# Shaping a minibinder against a putative CheW protein from Paenibacillus

Target sequence: MESQTLEAIICRIGSEKYAISAQQIKSIVPVTKITPVLKMPTYVLGVMKYENKLHTIIDLRHYLVGNHTTVKPTTRIIIIGLGDKTYGLMVEEAYDFTSIPIKNMDEGDLPEERPYIQGFVTYKEELVCVLKIRELMEYIAQHPENE

Starting binder: PTIAEALREFLNMPEDPPEAIRHLVEMLVEEARKYDSNPLSALEYALDIVNRVLEEMERRRRAQ

A model of the two together, with the target as the first chain:
Amino acid sequence: MESQTLEAIICRIGSEKYAISAQQIKSIVPVTKITPVLKMPTYVLGVMKYENKLHTIIDLRHYLVGNHTTVKPTTRIIIIGLGDKTYGLMVEEAYDFTSIPIKNMDEGDLPEERPYIQGFVTYKEELVCVLKIRELMEYIAQHPENE
Amino acid sequence: PTIAEALREFLNMPEDPPEAIRHLVEMLVEEARKYDSNPLSALEYALDIVNRVLEEMERRRRAQ
């Protein structure tokens, strides 16, 4: 029997912990200047320069929970790459890369309205929601009003 | 300043994008929305264009 693990970043959004696969993460950086863009949903904070490119910055707390993120010294932007596209995901805290055991991930009773949830694991005595980050970004693109 | 001058300034400075770059992004978003009403998709289109130009300008700068 193989031991299954996910190489991931655990991050904090609101009172909950989430895991994002390392496979899609290009970098994790502090918040710098974010330049607003007109006529965007409020969870789209704008664009930020990183490594001589502009990236869309999404307030993940605002989208997922409905409350905007208050930027603090611990706030991070997780730069993800999905093919040719990149996004910056603002989270309240991001921890070091780690290996998360997923053999016993709870995939039962997942909410149908959140198809981007892969499942839940208990890691270091905390419940962690494992995200399918590509599916999350596709979901946001299809639901710009956050339903 | 011209769009090319603004893009070169952006590559050479660590600070905020120049006002012209913000306006360029917003112009491209507006154009994209004629074909796709989704605002996030329109912004992605705008940034793909801007970032491809920045990448090409950086490549040419390195070749010199």

The 64-residue binder meets this putative CheW protein mainly through its second and third helices. Helix 2 follows a target loop running through T35, P36, V37, L38, K39 and M40. Helix 3 lies against strands carrying target V47, L54 and T56, and reaches target K85 and Y87. The site thus offers nonpolar side chains, charged groups and exposed backbone.

All structures and binding effects here are model predictions, not experimental findings. Each candidate is built on and compared with the reference, the best design so far.

## 1. L47N

Predicted binding with L47N places this candidate above the starting design. On helix 3, leucine touches target V47, L54, H55 and T56, and asparagine trades that spread for a hydrogen bond to T56. Elsewhere, binder D16 gains a salt bridge to target K49, I21 and V25 gain nonpolar contacts, and binder F10 loses its hold on target K49 and L54. The benefit may come from this resettling as much as from the new bond. L47N enters the reference.

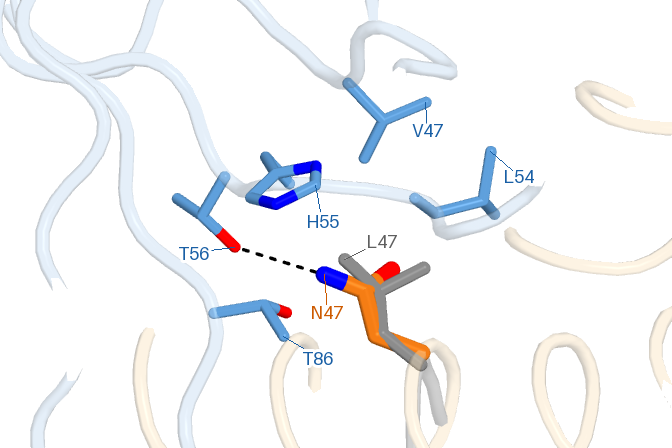
L47N beside target V47, L54, H55 and T56, with the old side chain gray, the new one orange and target residues blue. Each close-up shows one of several predicted models, with close polar atoms joined by dashes; the text goes by what most predictions agree on, which may be fewer bonds.

## 2. E44S and L54G

With E44S and L54G, the binder is predicted to underperform the reference by a wide margin. Serine touches target K85 instead of Y87, while glycine loses both the packing and the backbone hydrogen bond that binder L54 makes with target N52. Glycine's flexibility may also loosen helix 3, though the two swaps cannot be judged separately.

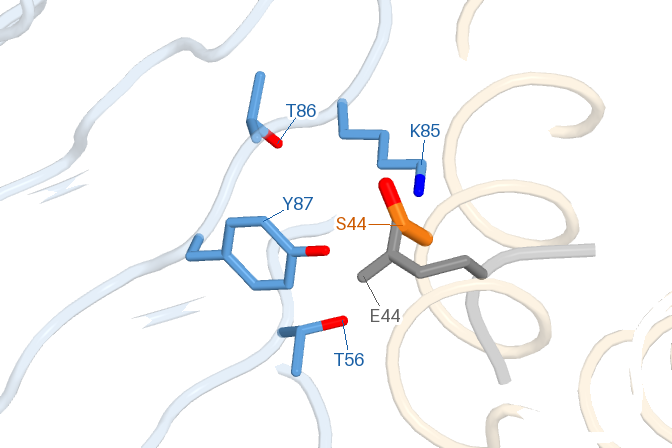
E44S near target T56, K85, T86 and Y87.

## 3. L43Y and E44D

Given L43Y and E44D, modelled binding drops sharply. Binder L43 sits against target M40, V47 and T56, and tyrosine additionally reaches V37, V44 and G46. Aspartate gains a salt bridge to target K85 and a hydrogen bond to Y87. Despite these additions, binder V29 separates from target M40. The bulky ring may be disturbing the fit, but this pair alone cannot establish that.

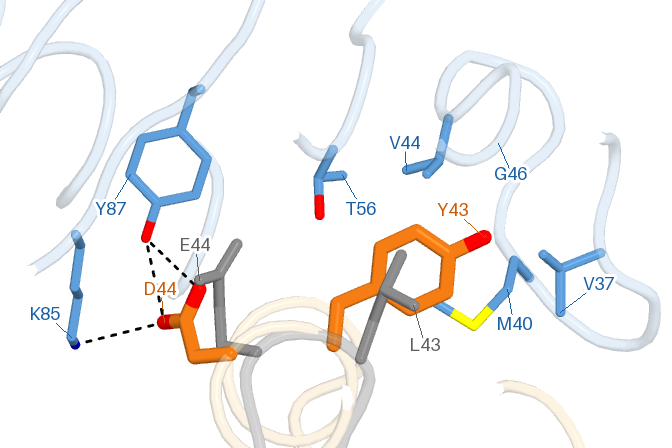
L43Y and E44D among target V37, M40, V44, K85 and Y87.

## 4. V25Q and N47D

V25Q with N47D is predicted to weaken binding greatly. In the reference, V25 on helix 2 touches target V37, and N47 bonds to target T56. The candidate cannot be placed reliably on the target, so its contacts are unknown. Burying an amide and a negative charge near nonpolar surface would plausibly be costly.

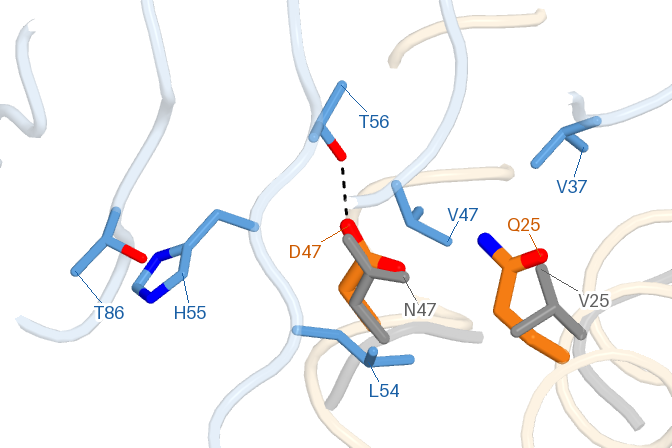
V25Q and N47D with target V37, V47, L54 and T56.

## 5. E26I and R33E

It would seem that E26I and R33E leave predicted affinity lower. Binder E26 touches target L38 and hydrogen bonds to its backbone, a bond that an isoleucine side chain cannot make. Farther along helix 2, R33 only grazes target K39. Neither replacement holds a steady contact. The lost bond is a likely cause, although the charge reversal may contribute.

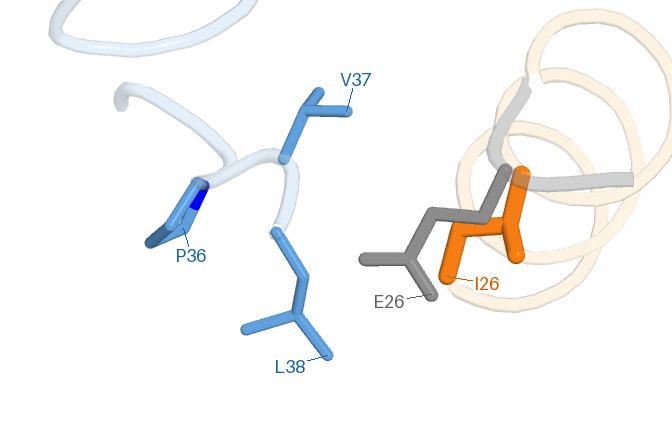
E26I beside target P36, V37 and L38.

## 6. E44D

In a word, the prediction for E44D is neutral. Aspartate keeps the contact with target Y87, adds a hydrogen bond to it and forms a salt bridge with K85, while binder L43 loses target V47. Such polar bonds compete with water and may bring little net gain. The reference keeps E44, and suspicion for candidate 3 now falls on the tyrosine.

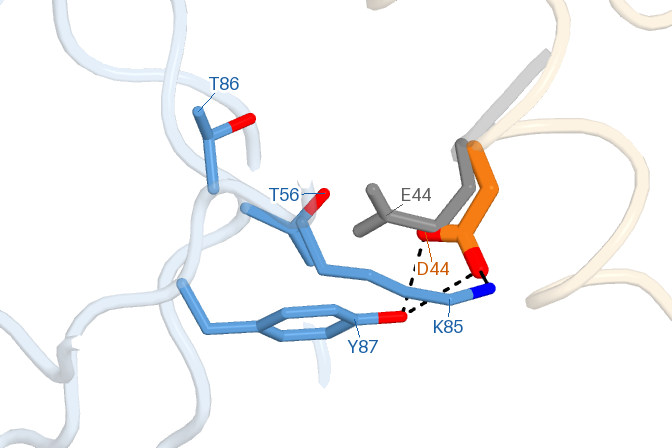
E44D near target K85, T86 and Y87.

## 7. I21L

Computed binding with I21L falls below the reference. Both isomers touch target L54 from helix 2, so the contacts do not explain the loss. Isoleucine branches closer to the backbone, and that shape may simply fit better.

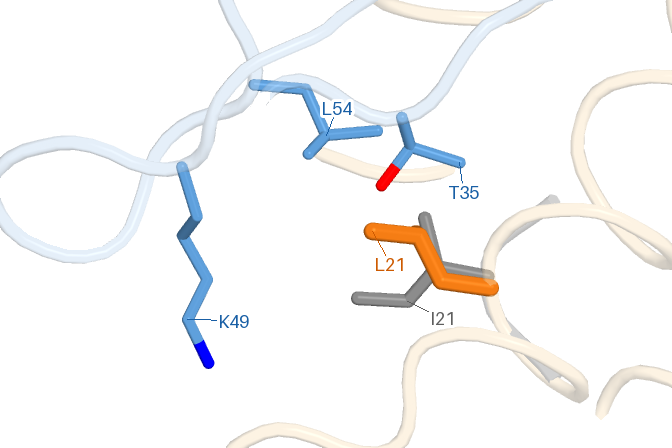
I21L with target T35, K49 and L54.

## 8. L43E and N51Y

Carrying L43E and N51Y, the binder is expected to perform far worse than the reference. No dependable bound arrangement emerges. Glutamate puts a charge where leucine meets nonpolar target M40 and V47. Tyrosine replaces a small amide that hydrogen bonds to the backbone of target L54. Either swap could unseat helix 3.

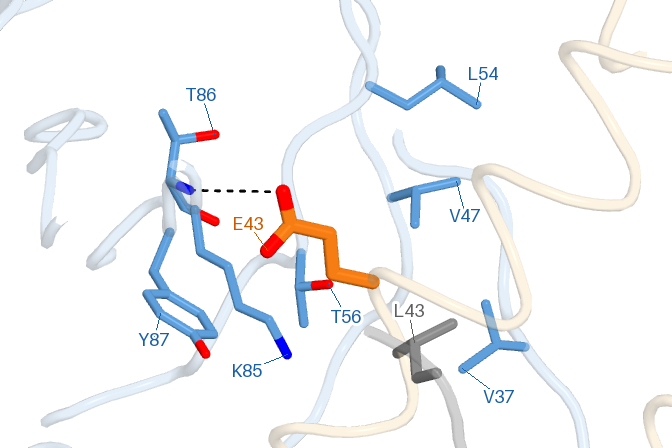
L43E among target V37, V47, L54 and T56.

## 9. N51H

With N51H, predicted binding drops. Histidine still touches target K53, but bonds to the backbone of target N52 instead of L54 and no longer touches L54. New contacts from binder P18 and N47 do not make up the difference. Asparagine seems to have the length and geometry suited to this strand.

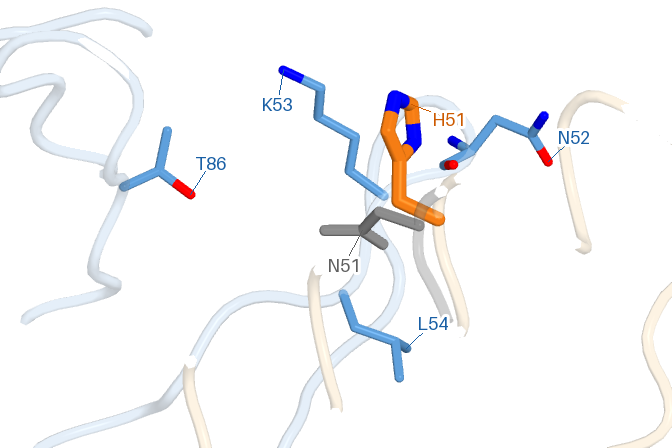
N51H beside target N52, K53 and L54.

## 10. R22Q and E26N

R22Q with E26N is predicted to strengthen binding. Glutamine keeps arginine's contact with target T35 and adds a hydrogen bond to the backbone of P36. Asparagine preserves glutamate's packing and backbone bond at target L38. Binder P18, L43 and L54 also gain contacts with target K33, V37 and L54, respectively. Neutral amides can both donate and accept hydrogen bonds, which may suit this loop's exposed backbone. Neither swap earns the credit alone, and both join L47N in the reference.

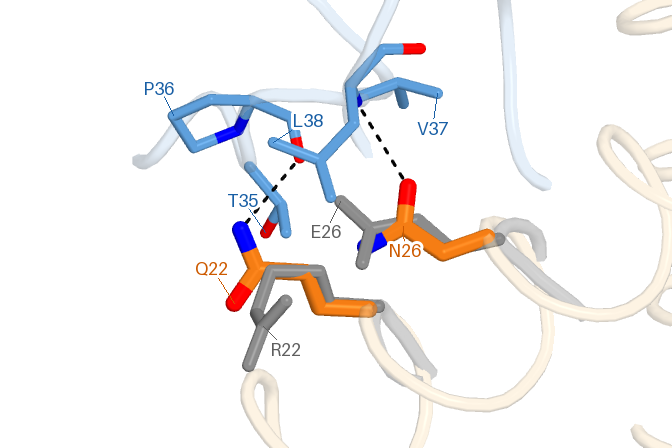
R22Q and E26N along target T35, P36, V37 and L38.

## 11. Q22S and N51V

Q22S and N51V appear to leave modelled affinity much lower. The short serine only brushes target T35 and P36, losing the backbone bond. Valine still touches target K53 and L54, but its side chain cannot hydrogen bond. Binder I21 also loses target L54, and binder L54 loses target N52. Removing a polar anchor from each helix probably loosens the wider interface.

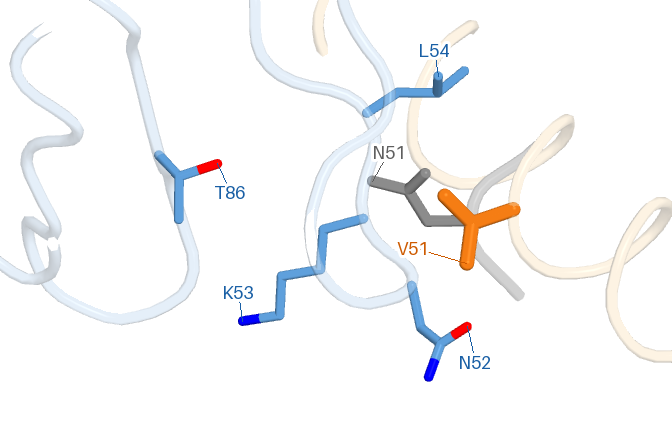
N51V beside target N52, K53 and L54.

## 12. D16G and V25T

Summed up briefly, the prediction for D16G with V25T is far worse. Glycine removes the salt bridge from the binder's loop to target K49. Threonine resembles valine in shape but exchanges a methyl for a hydroxyl, and where valine rests against target V37, it only skims V37 and L54. Either loss could matter.

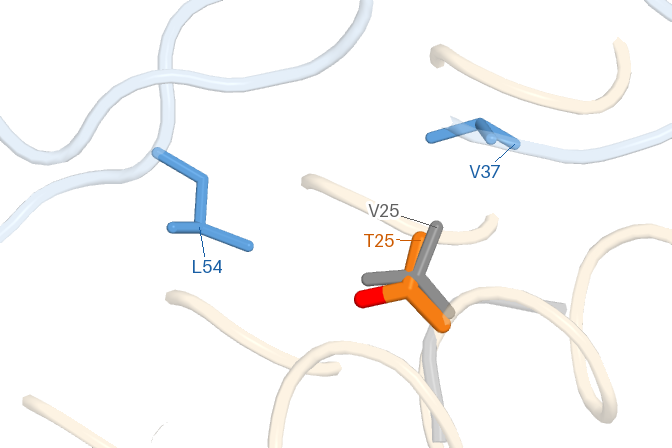
V25T with target V37 and L54.

## 13. N47L and M57K

The prediction for N47L with M57K places the candidate above the reference. The restored leucine gives up the hydrogen bond to target T56 and again spans V47, L54, H55 and T56. Binder position 57, late in helix 3, has no steady target contact as either methionine or lysine.

This reverses the swap favored in candidate 1. Leucine may fit better now that helix 2 has changed, or lysine may help indirectly by suiting a water-facing position. The pair cannot distinguish these readings. Both swaps are carried forward.

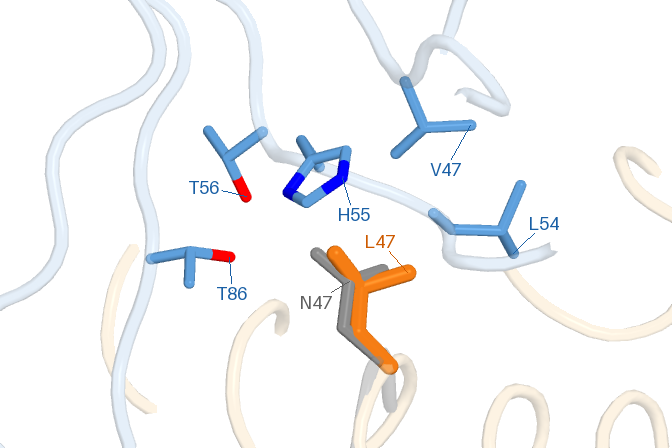
N47L against target V47, L54, H55 and T56.

## 14. L43I

With L43I, the binder is predicted to perform like the reference. Isoleucine keeps leucine's contacts with target V37, M40 and T56 and adds V47. This patch seems to accept either branching pattern in a nonpolar side chain of this size. The reference keeps L43.

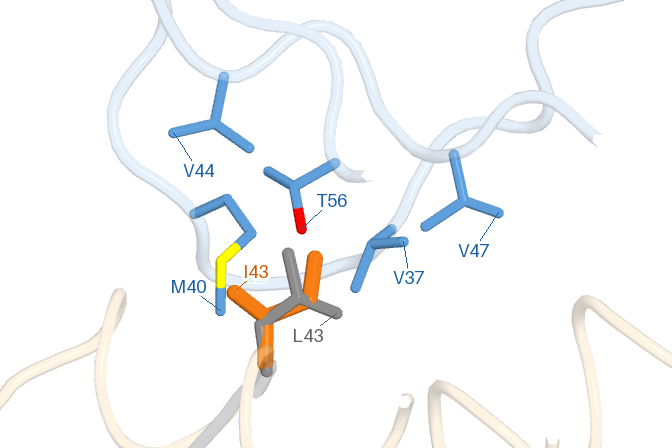
L43I among target V37, M40, V47 and T56.

## 15. L43Y

Given L43Y alone, computed binding falls steeply. Tyrosine retains leucine's partners and adds target V44 and V47, and binder E30 gains a salt bridge to target K39. Yet binder V29 again loses target M40, as in candidate 3. The tyrosine is now isolated as sufficient for the loss, perhaps because its ring wedges helix 2 away or its hydroxyl is poorly accommodated. More contacts need not mean a better fit.

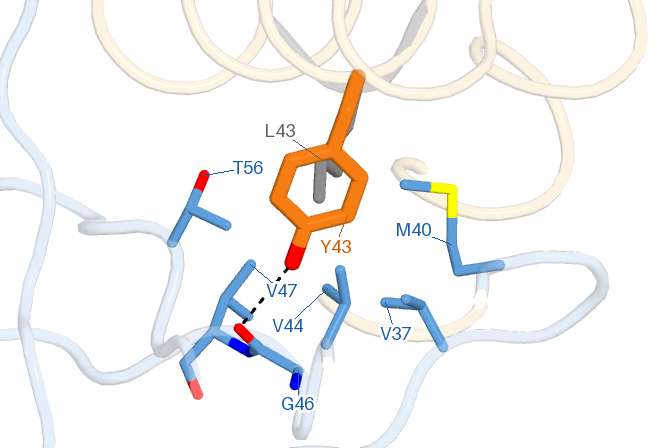
L43Y among target V37, M40, V44, V47 and T56.

## 16. V29L and L54A

V29L with L54A is predicted to weaken binding. Binder position 29 touches target M40 either way. Alanine keeps the backbone hydrogen bond to target N52 but no longer reaches target L54. That missing nonpolar contact is a plausible cause, though crowding by the larger L29 cannot be excluded.

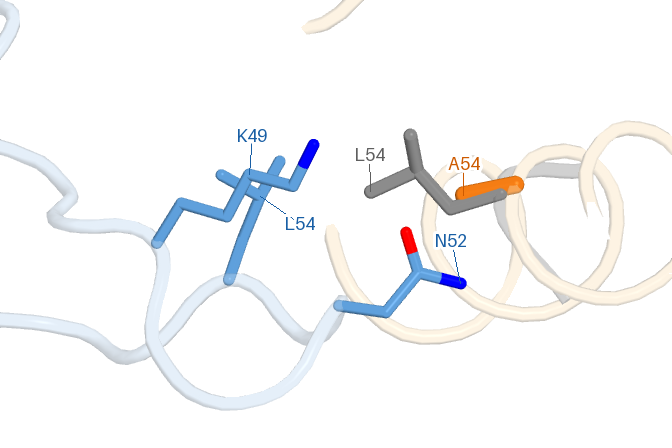
Binder L54A near target K49, N52 and L54.

## The resulting design and what the target wants

Candidate 13 is the best overall, with far better predicted binding than the start. Because position 47 returns to leucine, its net swaps are R22Q, E26N and M57K.

Final binder: PTIAEALREFLNMPEDPPEAIQHLVNMLVEEARKYDSNPLSALEYALDIVNRVLEEKERRRRAQ

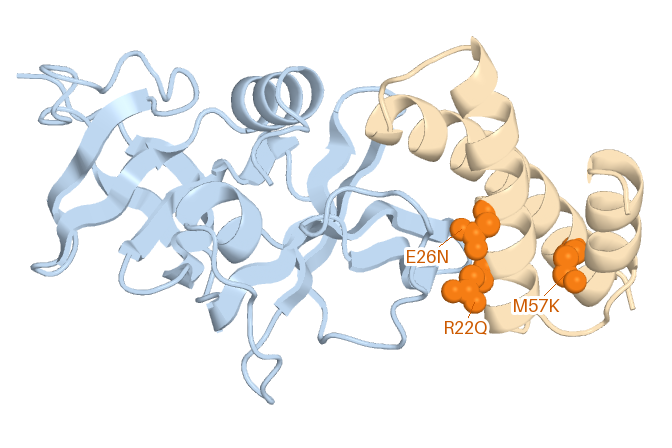
The final complex, with the target pale blue, the binder pale orange and side chains that differ from the start as orange spheres.

The predictions favor a center of moderately sized nonpolar side chains. Binder position 43 takes leucine or isoleucine against target V37, M40 and T56. Around it, binder V25 and V29 meet target V37 and M40, while binder I21 and L54 both meet target L54. Binder position 47 can carry leucine or asparagine, each favored in a different setting.

Around that center, the predictions favor amides that reach the target's backbone: binder Q22 to P36, N26 to L38 and N51 to L54. The favored design also keeps binder D16 opposite target K49 and an acid at position 44 opposite K85 and Y87, where glutamate and aspartate fare alike.

The clearest swaps to avoid, each predicted to hurt on its own, are L43Y, N51H and I21L. Paired swaps also argue, less directly, against putting charge in the nonpolar center, making position 25 polar, shrinking binder L54 and removing the side chains that bond to the target's backbone.